# Three small helices against a Rhodococcus decarboxylase

The target is 2-oxo-4-hydroxy-4-carboxy-5-ureidoimidazoline decarboxylase from Rhodococcus, an enzyme of uric acid breakdown; the sequence shown may be only one domain of it. The binder is a 63-residue minibinder made of three helices.

Target sequence: MPYTCAEFDALPVPDADAILSECCSSRTWVGRLVDGRPYGARAELLRASDEATAALARDDVADALAGHPRIGERSDHPSSRREQASVGTADARIRDALAEGNREYEERFGHVYLVRASGRSAAELLSILQRRLTHDPETEWNETKAALAEINRVRLEVLVADDSAGPGRKGV

Starting binder sequence: MTDVELMEQFLAENVAEELRADVRGRIIAFLVKHGGFDTDDELREDFAAIAEDYREERRRAAQ

Co-folded model of the target and the binder:
């Protein structure tokens, strides 16, 4: 089960460091989030994550990206180990195009294509990649930091429950 | 749909009620490490694999 925010705030430093490191490999980001406790509410944790990600220097972002797999690489996933995944011909063609686009992107920008995939199709991820390939380097750097912030937020939302979600208290 | 919403939909549709809490814990651990990087279709495949791994573990333990 996810932590409440109170439980997260109360974790021993080594434990908080370890679980945050699973979300993002930037030592700067992890250290800032550990040091910023207590947050008191998930919204404050997420705000702190956005601020910490926005403040990362290039070396910090490079550290975060060095551990990220490429979009479309699934060898570490449970479905790959069980060989339960089945890919249609259209899906395979899109995955091949993503692999080719990842190589072009890395050649052009010097780092992996980072994008939040949650809630998107493989075709949409390819379309986004094709658009981002047209960016100048500074625009694409800002896109990369924005994508990192989105991914960090998605993972923190899984890790820490939203304490403000008290649904039974309807309107009176 | 968020990853958590997708997980809860998957559990309701594919996992016996008495197993849901344990499978949920495994999916949450997976999403903390891998979330944000998979499409919804890829996540459904991973959730199914996680659930089946758990069911196999239960069968082996029930000798």

No one has measured binding here: the structures, the contacts and every outcome below are computed predictions.

The site on the target has three neighborhoods. One is a greasy helical stretch around the target's V154, V158 and L159, with R155 among them. The second is a loop running through the target's A117, S118 and G119. The third is a mixed patch where H77, P78 and S79 lie near the positively charged R74 and R82. In the starting model, the binder's helix 2 covers the greasy stretch, the loop after it meets the target's loop, and helix 3 runs along the mixed patch. Helix 1 adds a few contacts from its first turn.

Each variant below is compared with the template, meaning the best-ranked design so far. A swap is carried forward only if its variant ranks better than the template.

## Helix 3 and the loop, near H77 and P78

Problem: A49 sits in the binder's helix 3, facing the mixed patch. Does A49S improve binding, or is it a liability?

Solution: Neither; it's predicted to be neutral, and the template keeps A49. The alanine lies against the target's P78, S79 and R82, while the serine keeps only the contact with P78. Serine is barely larger than alanine, and its added hydroxyl finds no hydrogen bond in the model, which may be why so little changes.

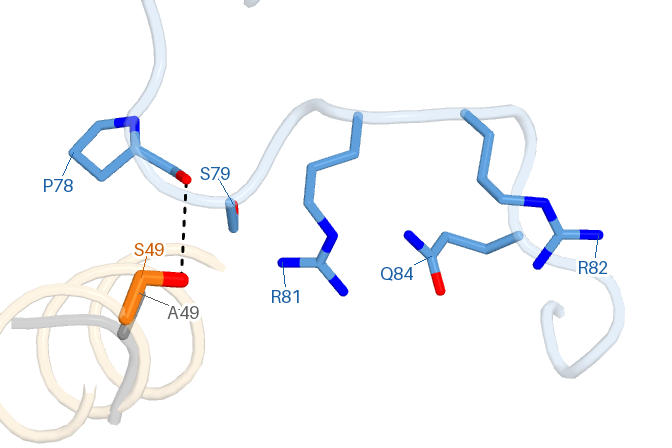
Close-up of A49S beside the target's P78, S79 and R82, with the old side chain in gray, the new one in orange and the target's residues in blue. Each close-up shows one of several predicted models, with close polar atoms joined by dashes; the discussion ignores those that don't recur across predictions.

Problem: D38 is in the loop between the binder's helices 2 and 3. Is D38Q harmful or helpful?

Solution: Helpful, apparently: the variant is predicted to bind better and becomes the template. D38 hydrogen-bonds to the target's H77. Q38 gives that up but rests against the same histidine, and its backbone now pairs with the backbone of the target's S118. A plausible reason is that glutamine's longer, uncharged side chain covers H77 better than a short acid does.

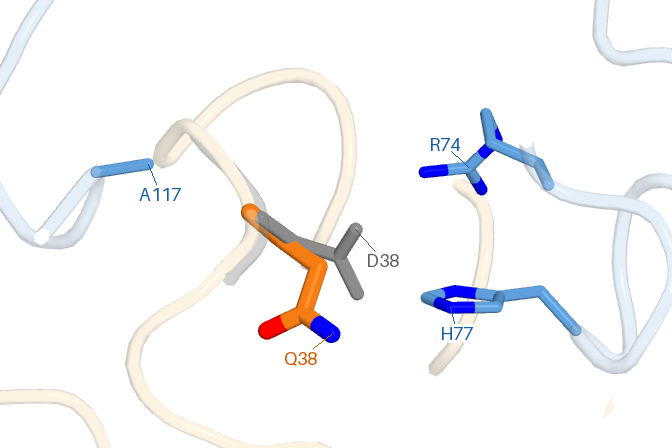
Close-up of D38Q with the target's R74, H77 and A117.

## The end of helix 2 and the loop beyond it

Problem: V32 sits near the end of the binder's helix 2, over the greasy stretch. What's the binding outcome of V32N?

Solution: A large reduction, according to the prediction, so V32 stays. The valine nestles against the target's V158 and L159. The asparagine is still near both, and near E22, C23 and R155, but makes only faint contact with any of them. The likely cause is polarity: an amide placed against greasy side chains loses valine's packing and, in this model, gains no hydrogen bond in return.

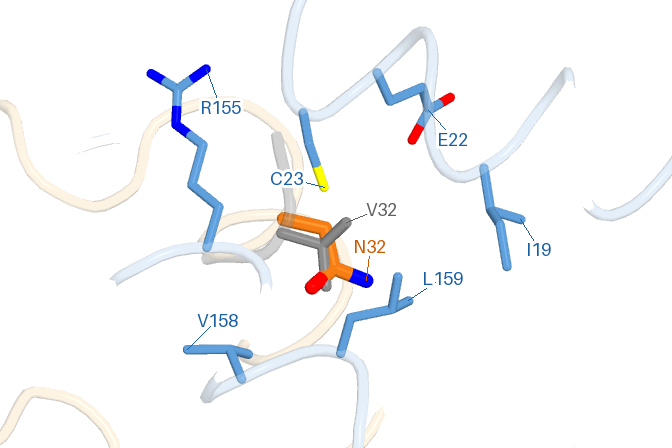
Close-up of V32N with the target's I19, E22, C23, R155, V158 and L159.

Problem: F37 is in the binder's loop, just before Q38. Is binding to the target preserved, improved, or reduced following F37T?

Solution: Improved, the model predicts, and T37 joins Q38 in the template. This one is a surprise on contacts alone. F37 touches the target's P69, R70, I71, L114 and I151, whereas T37 touches only I151. The contact list therefore doesn't explain the gain. It may be that a large aromatic ring is simply more bulk than this loop needs.

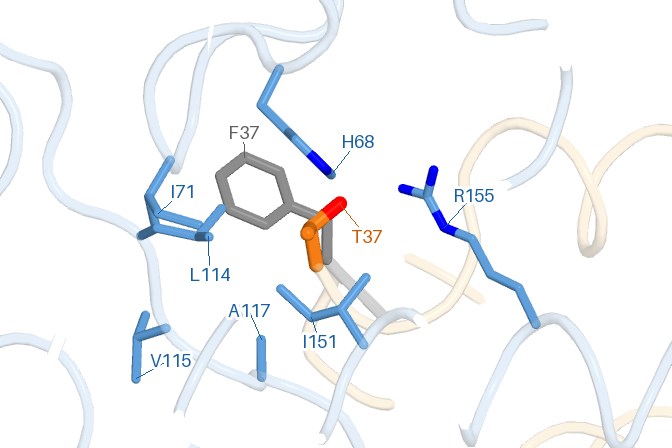
Close-up of F37T with the target's H68, I71, L114, A117, I151 and R155.

Problem: K33 follows V32 in the binder's helix 2. Is K33Q likely to make the binder stickier toward the target?

Solution: No, likely far less sticky, and K33 is kept. In the template, the backbone of K33 hydrogen-bonds to the target's R155; its side chain has no listed contact. With Q33, the prediction no longer settles on a trustworthy docked arrangement, so there are no new contacts to compare. Both residues have a backbone able to make that bond, so the contacts don't say why the swap costs so much.

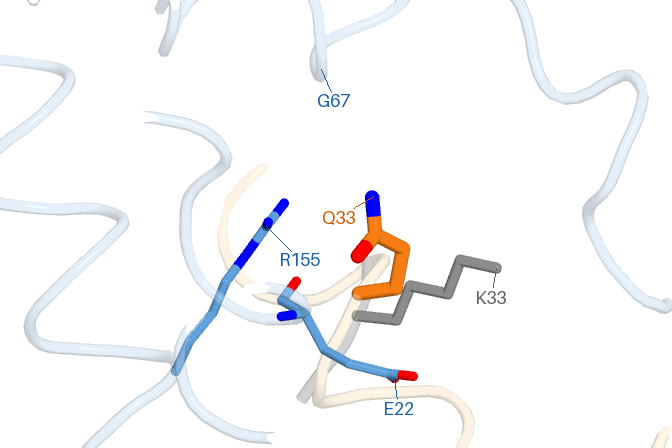
Close-up of K33Q near the target's E22, G67 and R155, with the variant laid onto the earlier design's pose.

## Helix 3 along the arginines

Problem: E45 is in the binder's helix 3, close to the target's R74. Does E45V improve binding, or is it a liability?

Solution: Neither; the predicted effect is neutral, and E45 stays. The glutamate forms a salt bridge with the target's R74. The valine can't, and it only grazes Q84. Nearby, the binder's E42 also loses its contacts with R74. Salt bridges at a protein surface often add little, because both charges must give up water to form them, and that may be the case here.

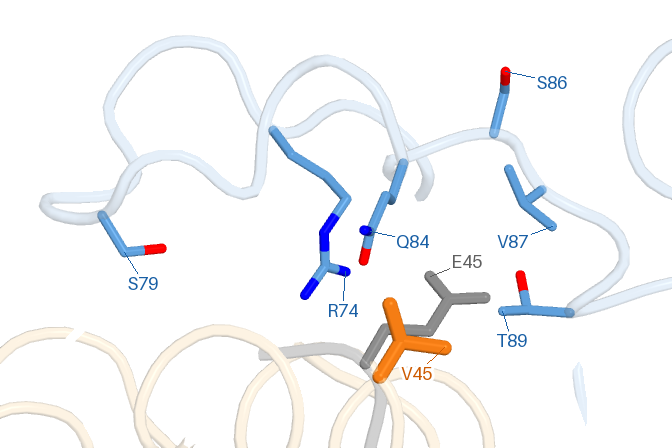
Close-up of E45V with the target's R74, S79, Q84, S86, V87 and T89.

Problem: The same glutamate can also have its charge reversed. Is E45K harmful or helpful?

Solution: Neither, apparently: predicted binding is about the same, and E45 is kept again. K45 places a positive charge near the target's positive R74, which should be unfavorable. It also forms a salt bridge with the target's E83, however, and this new attraction may offset the repulsion.

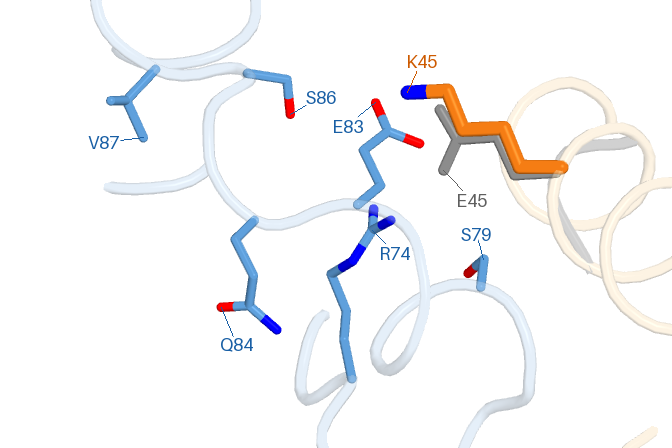
Close-up of E45K with the target's R74, S79, E83, Q84, S86 and V87.

Problem: E52 lies two turns further along the binder's helix 3, by the target's R82. What's the binding outcome of E52F?

Solution: No meaningful shift is predicted, so E52 remains. The glutamate rests against R82, and the phenylalanine hardly reaches it. The binder's E56 also loses its salt bridge with R82. The new ring finds no greasy partner here, which probably explains why its extra size earns nothing.

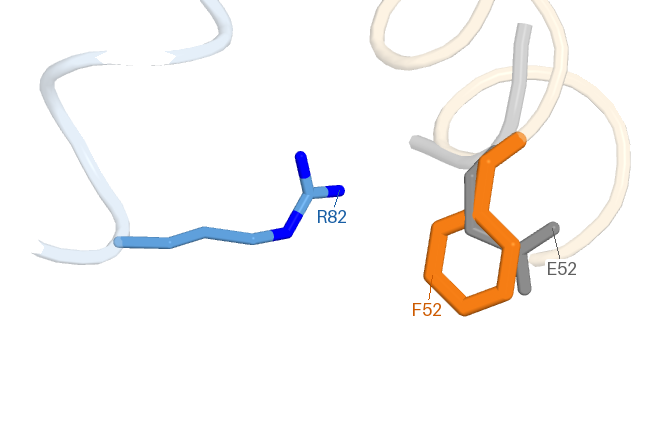
Close-up of E52F beside the target's R82.

## Back to the loop, helix 2 and helix 1

Problem: T37 now occupies the loop position that once held phenylalanine. Is binding to the target preserved, improved, or reduced following T37V?

Solution: Preserved, by prediction, with T37 staying in the template. T37 packs against the target's I151, and V37 touches both I151 and I71. Valine and threonine are nearly the same size and shape, so a similar result is reasonable. The extra greasy contact brings no visible benefit.

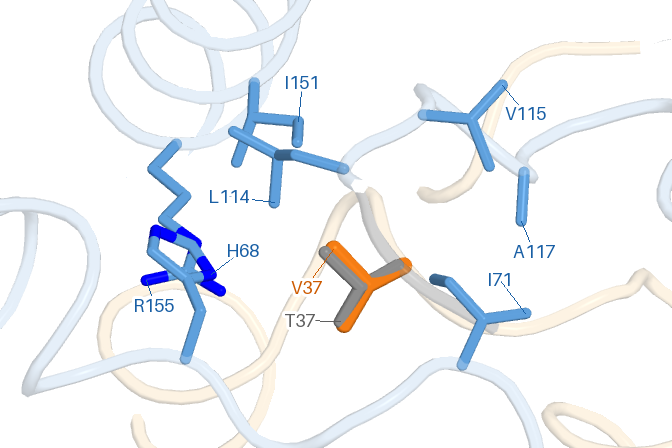
Close-up of T37V with the target's H68, I71, L114, A117, I151 and R155.

Problem: H34 is at the end of the binder's helix 2, near the target's H77. Is H34D likely to make the binder stickier toward the target?

Solution: No, its stickiness is likely unchanged, and H34 is kept. The histidine lies against H77. The aspartate leaves that ring, while its backbone picks up a hydrogen bond to the target's R155. One modest contact replaces another, which may be why the prediction hardly moves.

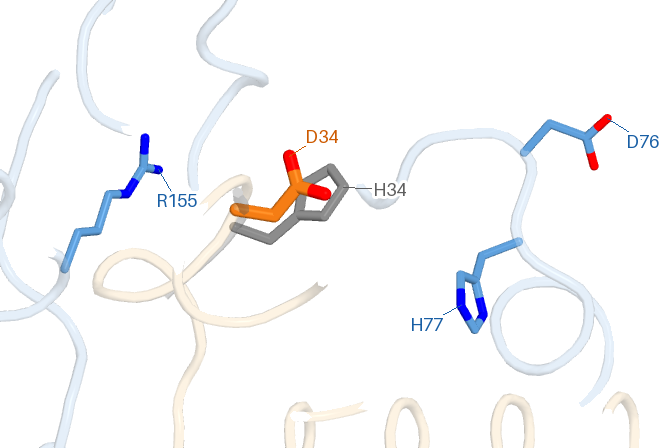
Close-up of H34D with the target's D76, H77 and R155.

Problem: The loop position can also take a charged residue. Does T37D improve binding, or is it a liability?

Solution: Neither; it comes out neutral in the prediction, and T37 stays. T37's contact with the target's I151 disappears. In exchange, D37 hydrogen-bonds to H68 and forms a salt bridge with R155. That looks like a good trade on paper, yet no gain is predicted. The cost of stripping water from the charged groups may cancel the benefit.

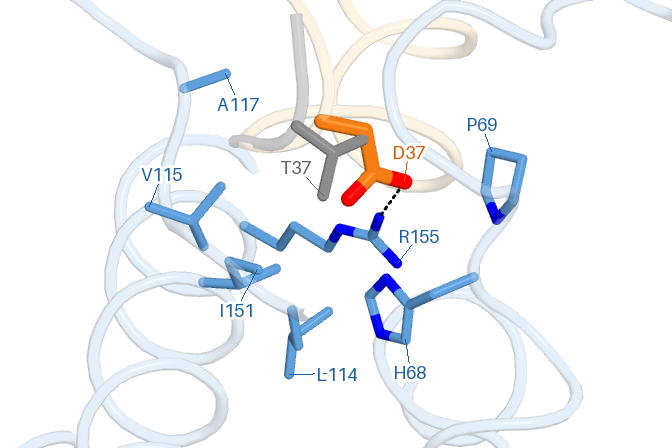
Close-up of T37D with the target's H68, L114, I151 and R155.

Problem: V32 can be made much larger while staying mostly greasy. Is V32W harmful or helpful?

Solution: Harmful, apparently: predicted binding is worse, and V32 is retained. W32 keeps the valine's contacts with the target's V158 and L159 and adds one with Y3. The binder's F30 loses its contact with H77. Since the local contacts survive, the likeliest fault is size, with the broad double ring asking for more room than this spot offers.

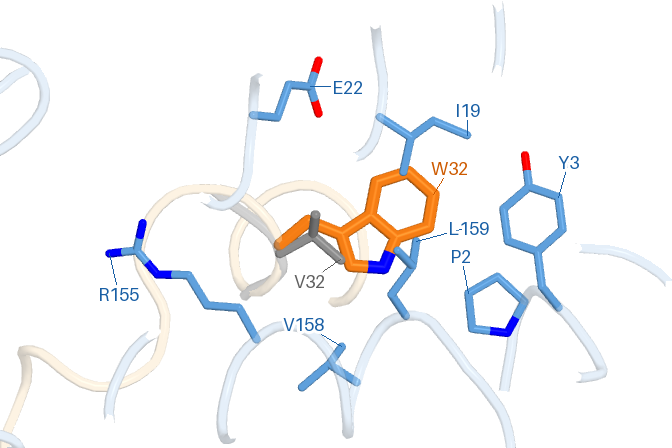
Close-up of V32W with the target's P2, Y3, I19, E22, R155, V158 and L159.

Problem: D3 is in the first turn of the binder's helix 1. What's the binding outcome of D3L?

Solution: An improvement, in the prediction, and L3 enters the template alongside T37 and Q38. D3 hydrogen-bonds to the target's S118. L3 drops that bond and packs against V154 and V158 instead. Greasy against greasy suits this stretch, which probably accounts for the gain. It comes even though the binder's E52, D53 and E56 all lose contact with the target's R82.

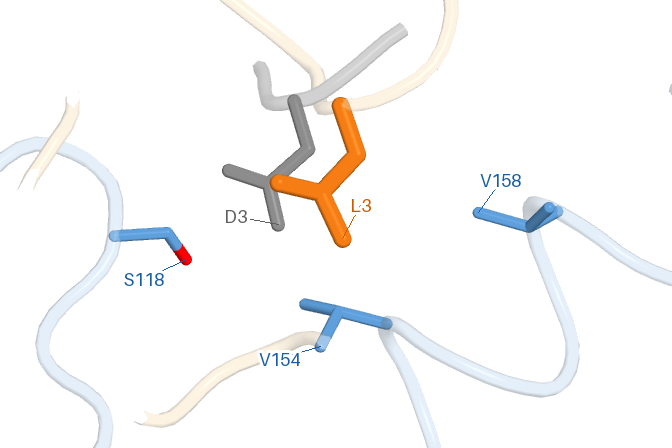
Close-up of D3L with the target's S118, V154 and V158.

## Helix 3 once more

Problem: D46 is in the binder's helix 3, over the target's H77, P78 and S79. Is binding to the target preserved, improved, or reduced following D46E?

Solution: Preserved, the model suggests, with D46 kept. The aspartate hydrogen-bonds to H77 and S79, including S79's backbone, and packs on H77 and P78. The glutamate keeps only the packing on H77. Nearby, the binder's D53 gains a hydrogen bond to S79, which may make up part of the loss. The charge is the same, but the longer side chain doesn't reproduce the aspartate's contacts.

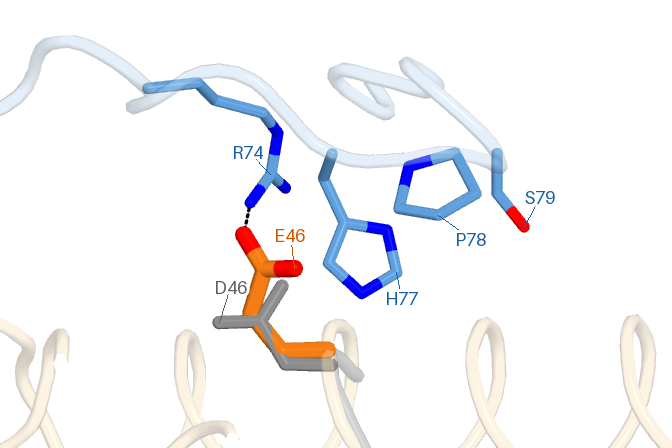
Close-up of D46E with the target's R74, H77, P78 and S79.

Problem: E45 faces the target's R74, and arginine is the bulkier of the positive options. Is E45R likely to make the binder stickier toward the target?

Solution: No, likely unchanged, so E45 stays. The salt bridge with R74 is gone, and R45 merely brushes S79. Meanwhile, the binder's E52, D53 and E56 regain their contacts with the target's R82. Those returning contacts may balance the lost one, though the model can't separate the two effects.

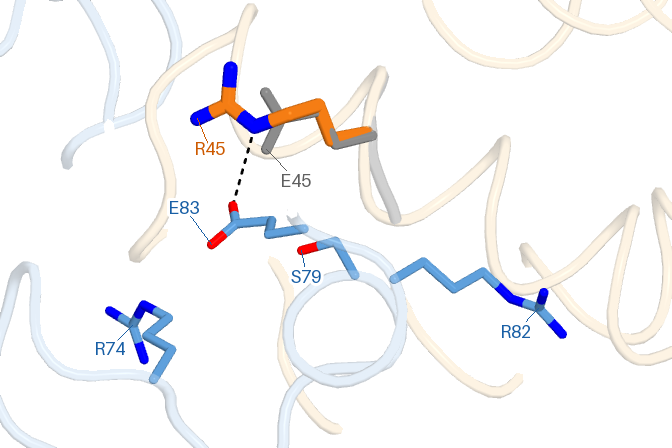
Close-up of E45R with the target's R74, S79, R82 and E83.

## Helix 2 and the loop again

Problem: At V32, a smaller change adds just one carbon. Does V32I improve binding, or is it a liability?

Solution: Neither; predicted binding is about level, and V32 remains. The valine touches the target's V158 and L159, while the isoleucine touches I19 and L159. Both are compact and greasy, so it makes sense that the site accepts either. The binder's acids also regain their contacts with R82, again with no predicted gain.

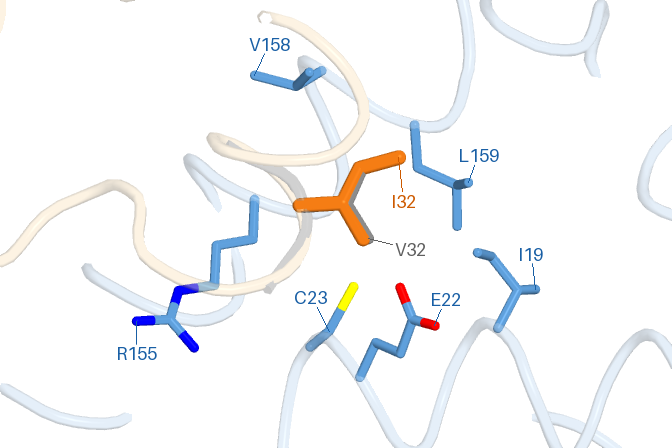
Close-up of V32I with the target's I19, E22, C23, R155, V158 and L159.

Problem: Phenylalanine falls between isoleucine and tryptophan in size. Is V32F harmful or helpful?

Solution: Harmful, apparently, with weaker binding predicted; the template holds on to V32. F32 touches more of the target than the valine does, reaching I19, E22, C23, R155 and L159, but it loses V158. As with tryptophan, the ring is probably too bulky for this position, and more contacts don't mean a better fit.

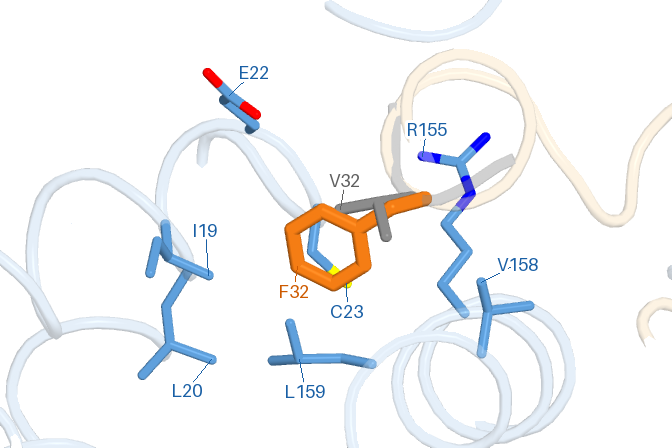
Close-up of V32F with the target's I19, L20, E22, C23, R155, V158 and L159.

Problem: T37V was first modelled before L3 joined the template. What's the binding outcome of T37V now?

Solution: No meaningful shift, the prediction says once more, and T37 stays. V37 again adds I71 to the contact with the target's I151. The similar shapes of the two residues remain the simplest explanation, and L3 doesn't appear to change the picture.

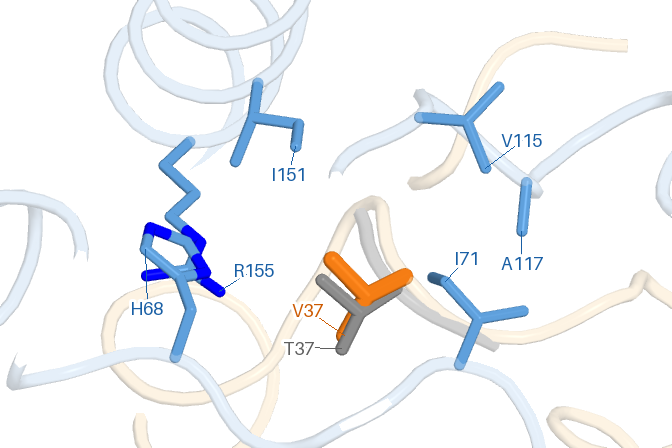
Close-up of T37V, modelled with L3 in place, with the target's H68, I71, I151 and R155.

## The finished design

The best design carries three swaps from the start: D3L, F37T and D38Q. It is predicted to bind far better than the starting binder, and the model is confident in its docked pose.

Final binder sequence: MTLVELMEQFLAENVAEELRADVRGRIIAFLVKHGGTQTDDELREDFAAIAEDYREERRRAAQ

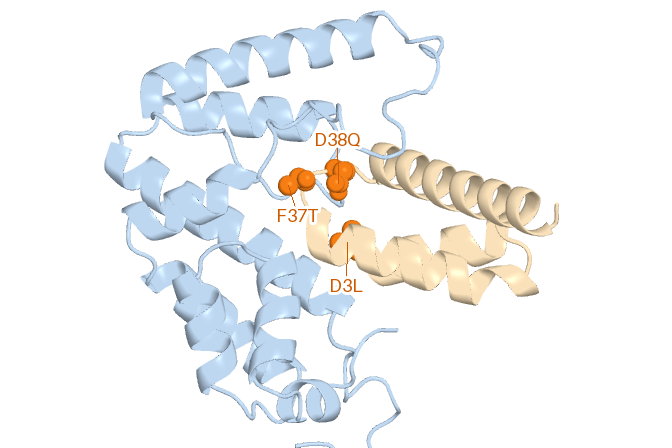
The whole final complex, with the target in pale blue, the binder in pale orange and the side chains of L3, T37 and Q38 as orange spheres.

## What this target wants from a binder

The predictions favor a greasy core over the target's V154, V158 and L159. The binder's L3, V4, I28, L31 and V32 supply it. Position 32 is the best tested: valine and isoleucine do equally well, phenylalanine and tryptophan do worse, and asparagine does far worse. Compact and greasy is the safe choice there. At position 3, leucine is favored over aspartate.

In the loop, the backbones of G35 and G36 bond to the target's R155 and A117. Position 37 favors something smaller than phenylalanine; threonine, valine and aspartate all rank about level. At position 38, glutamine against H77 is favored over aspartate. K33 is best left alone, since its one tested replacement, glutamine, is predicted to be very costly for reasons the contacts don't reveal.

Helix 3 is more forgiving. Position 45 tolerates glutamate, valine, lysine and arginine, so its salt bridge with the target's R74 seems dispensable. Single swaps at A49, D46 and E52 also change little. Contacts with R82 come and go without a clear effect on rank, though they always shift alongside other changes.

What to avoid, then, is a polar side chain or a large ring at position 32, and the habit of judging a design by its number of contacts.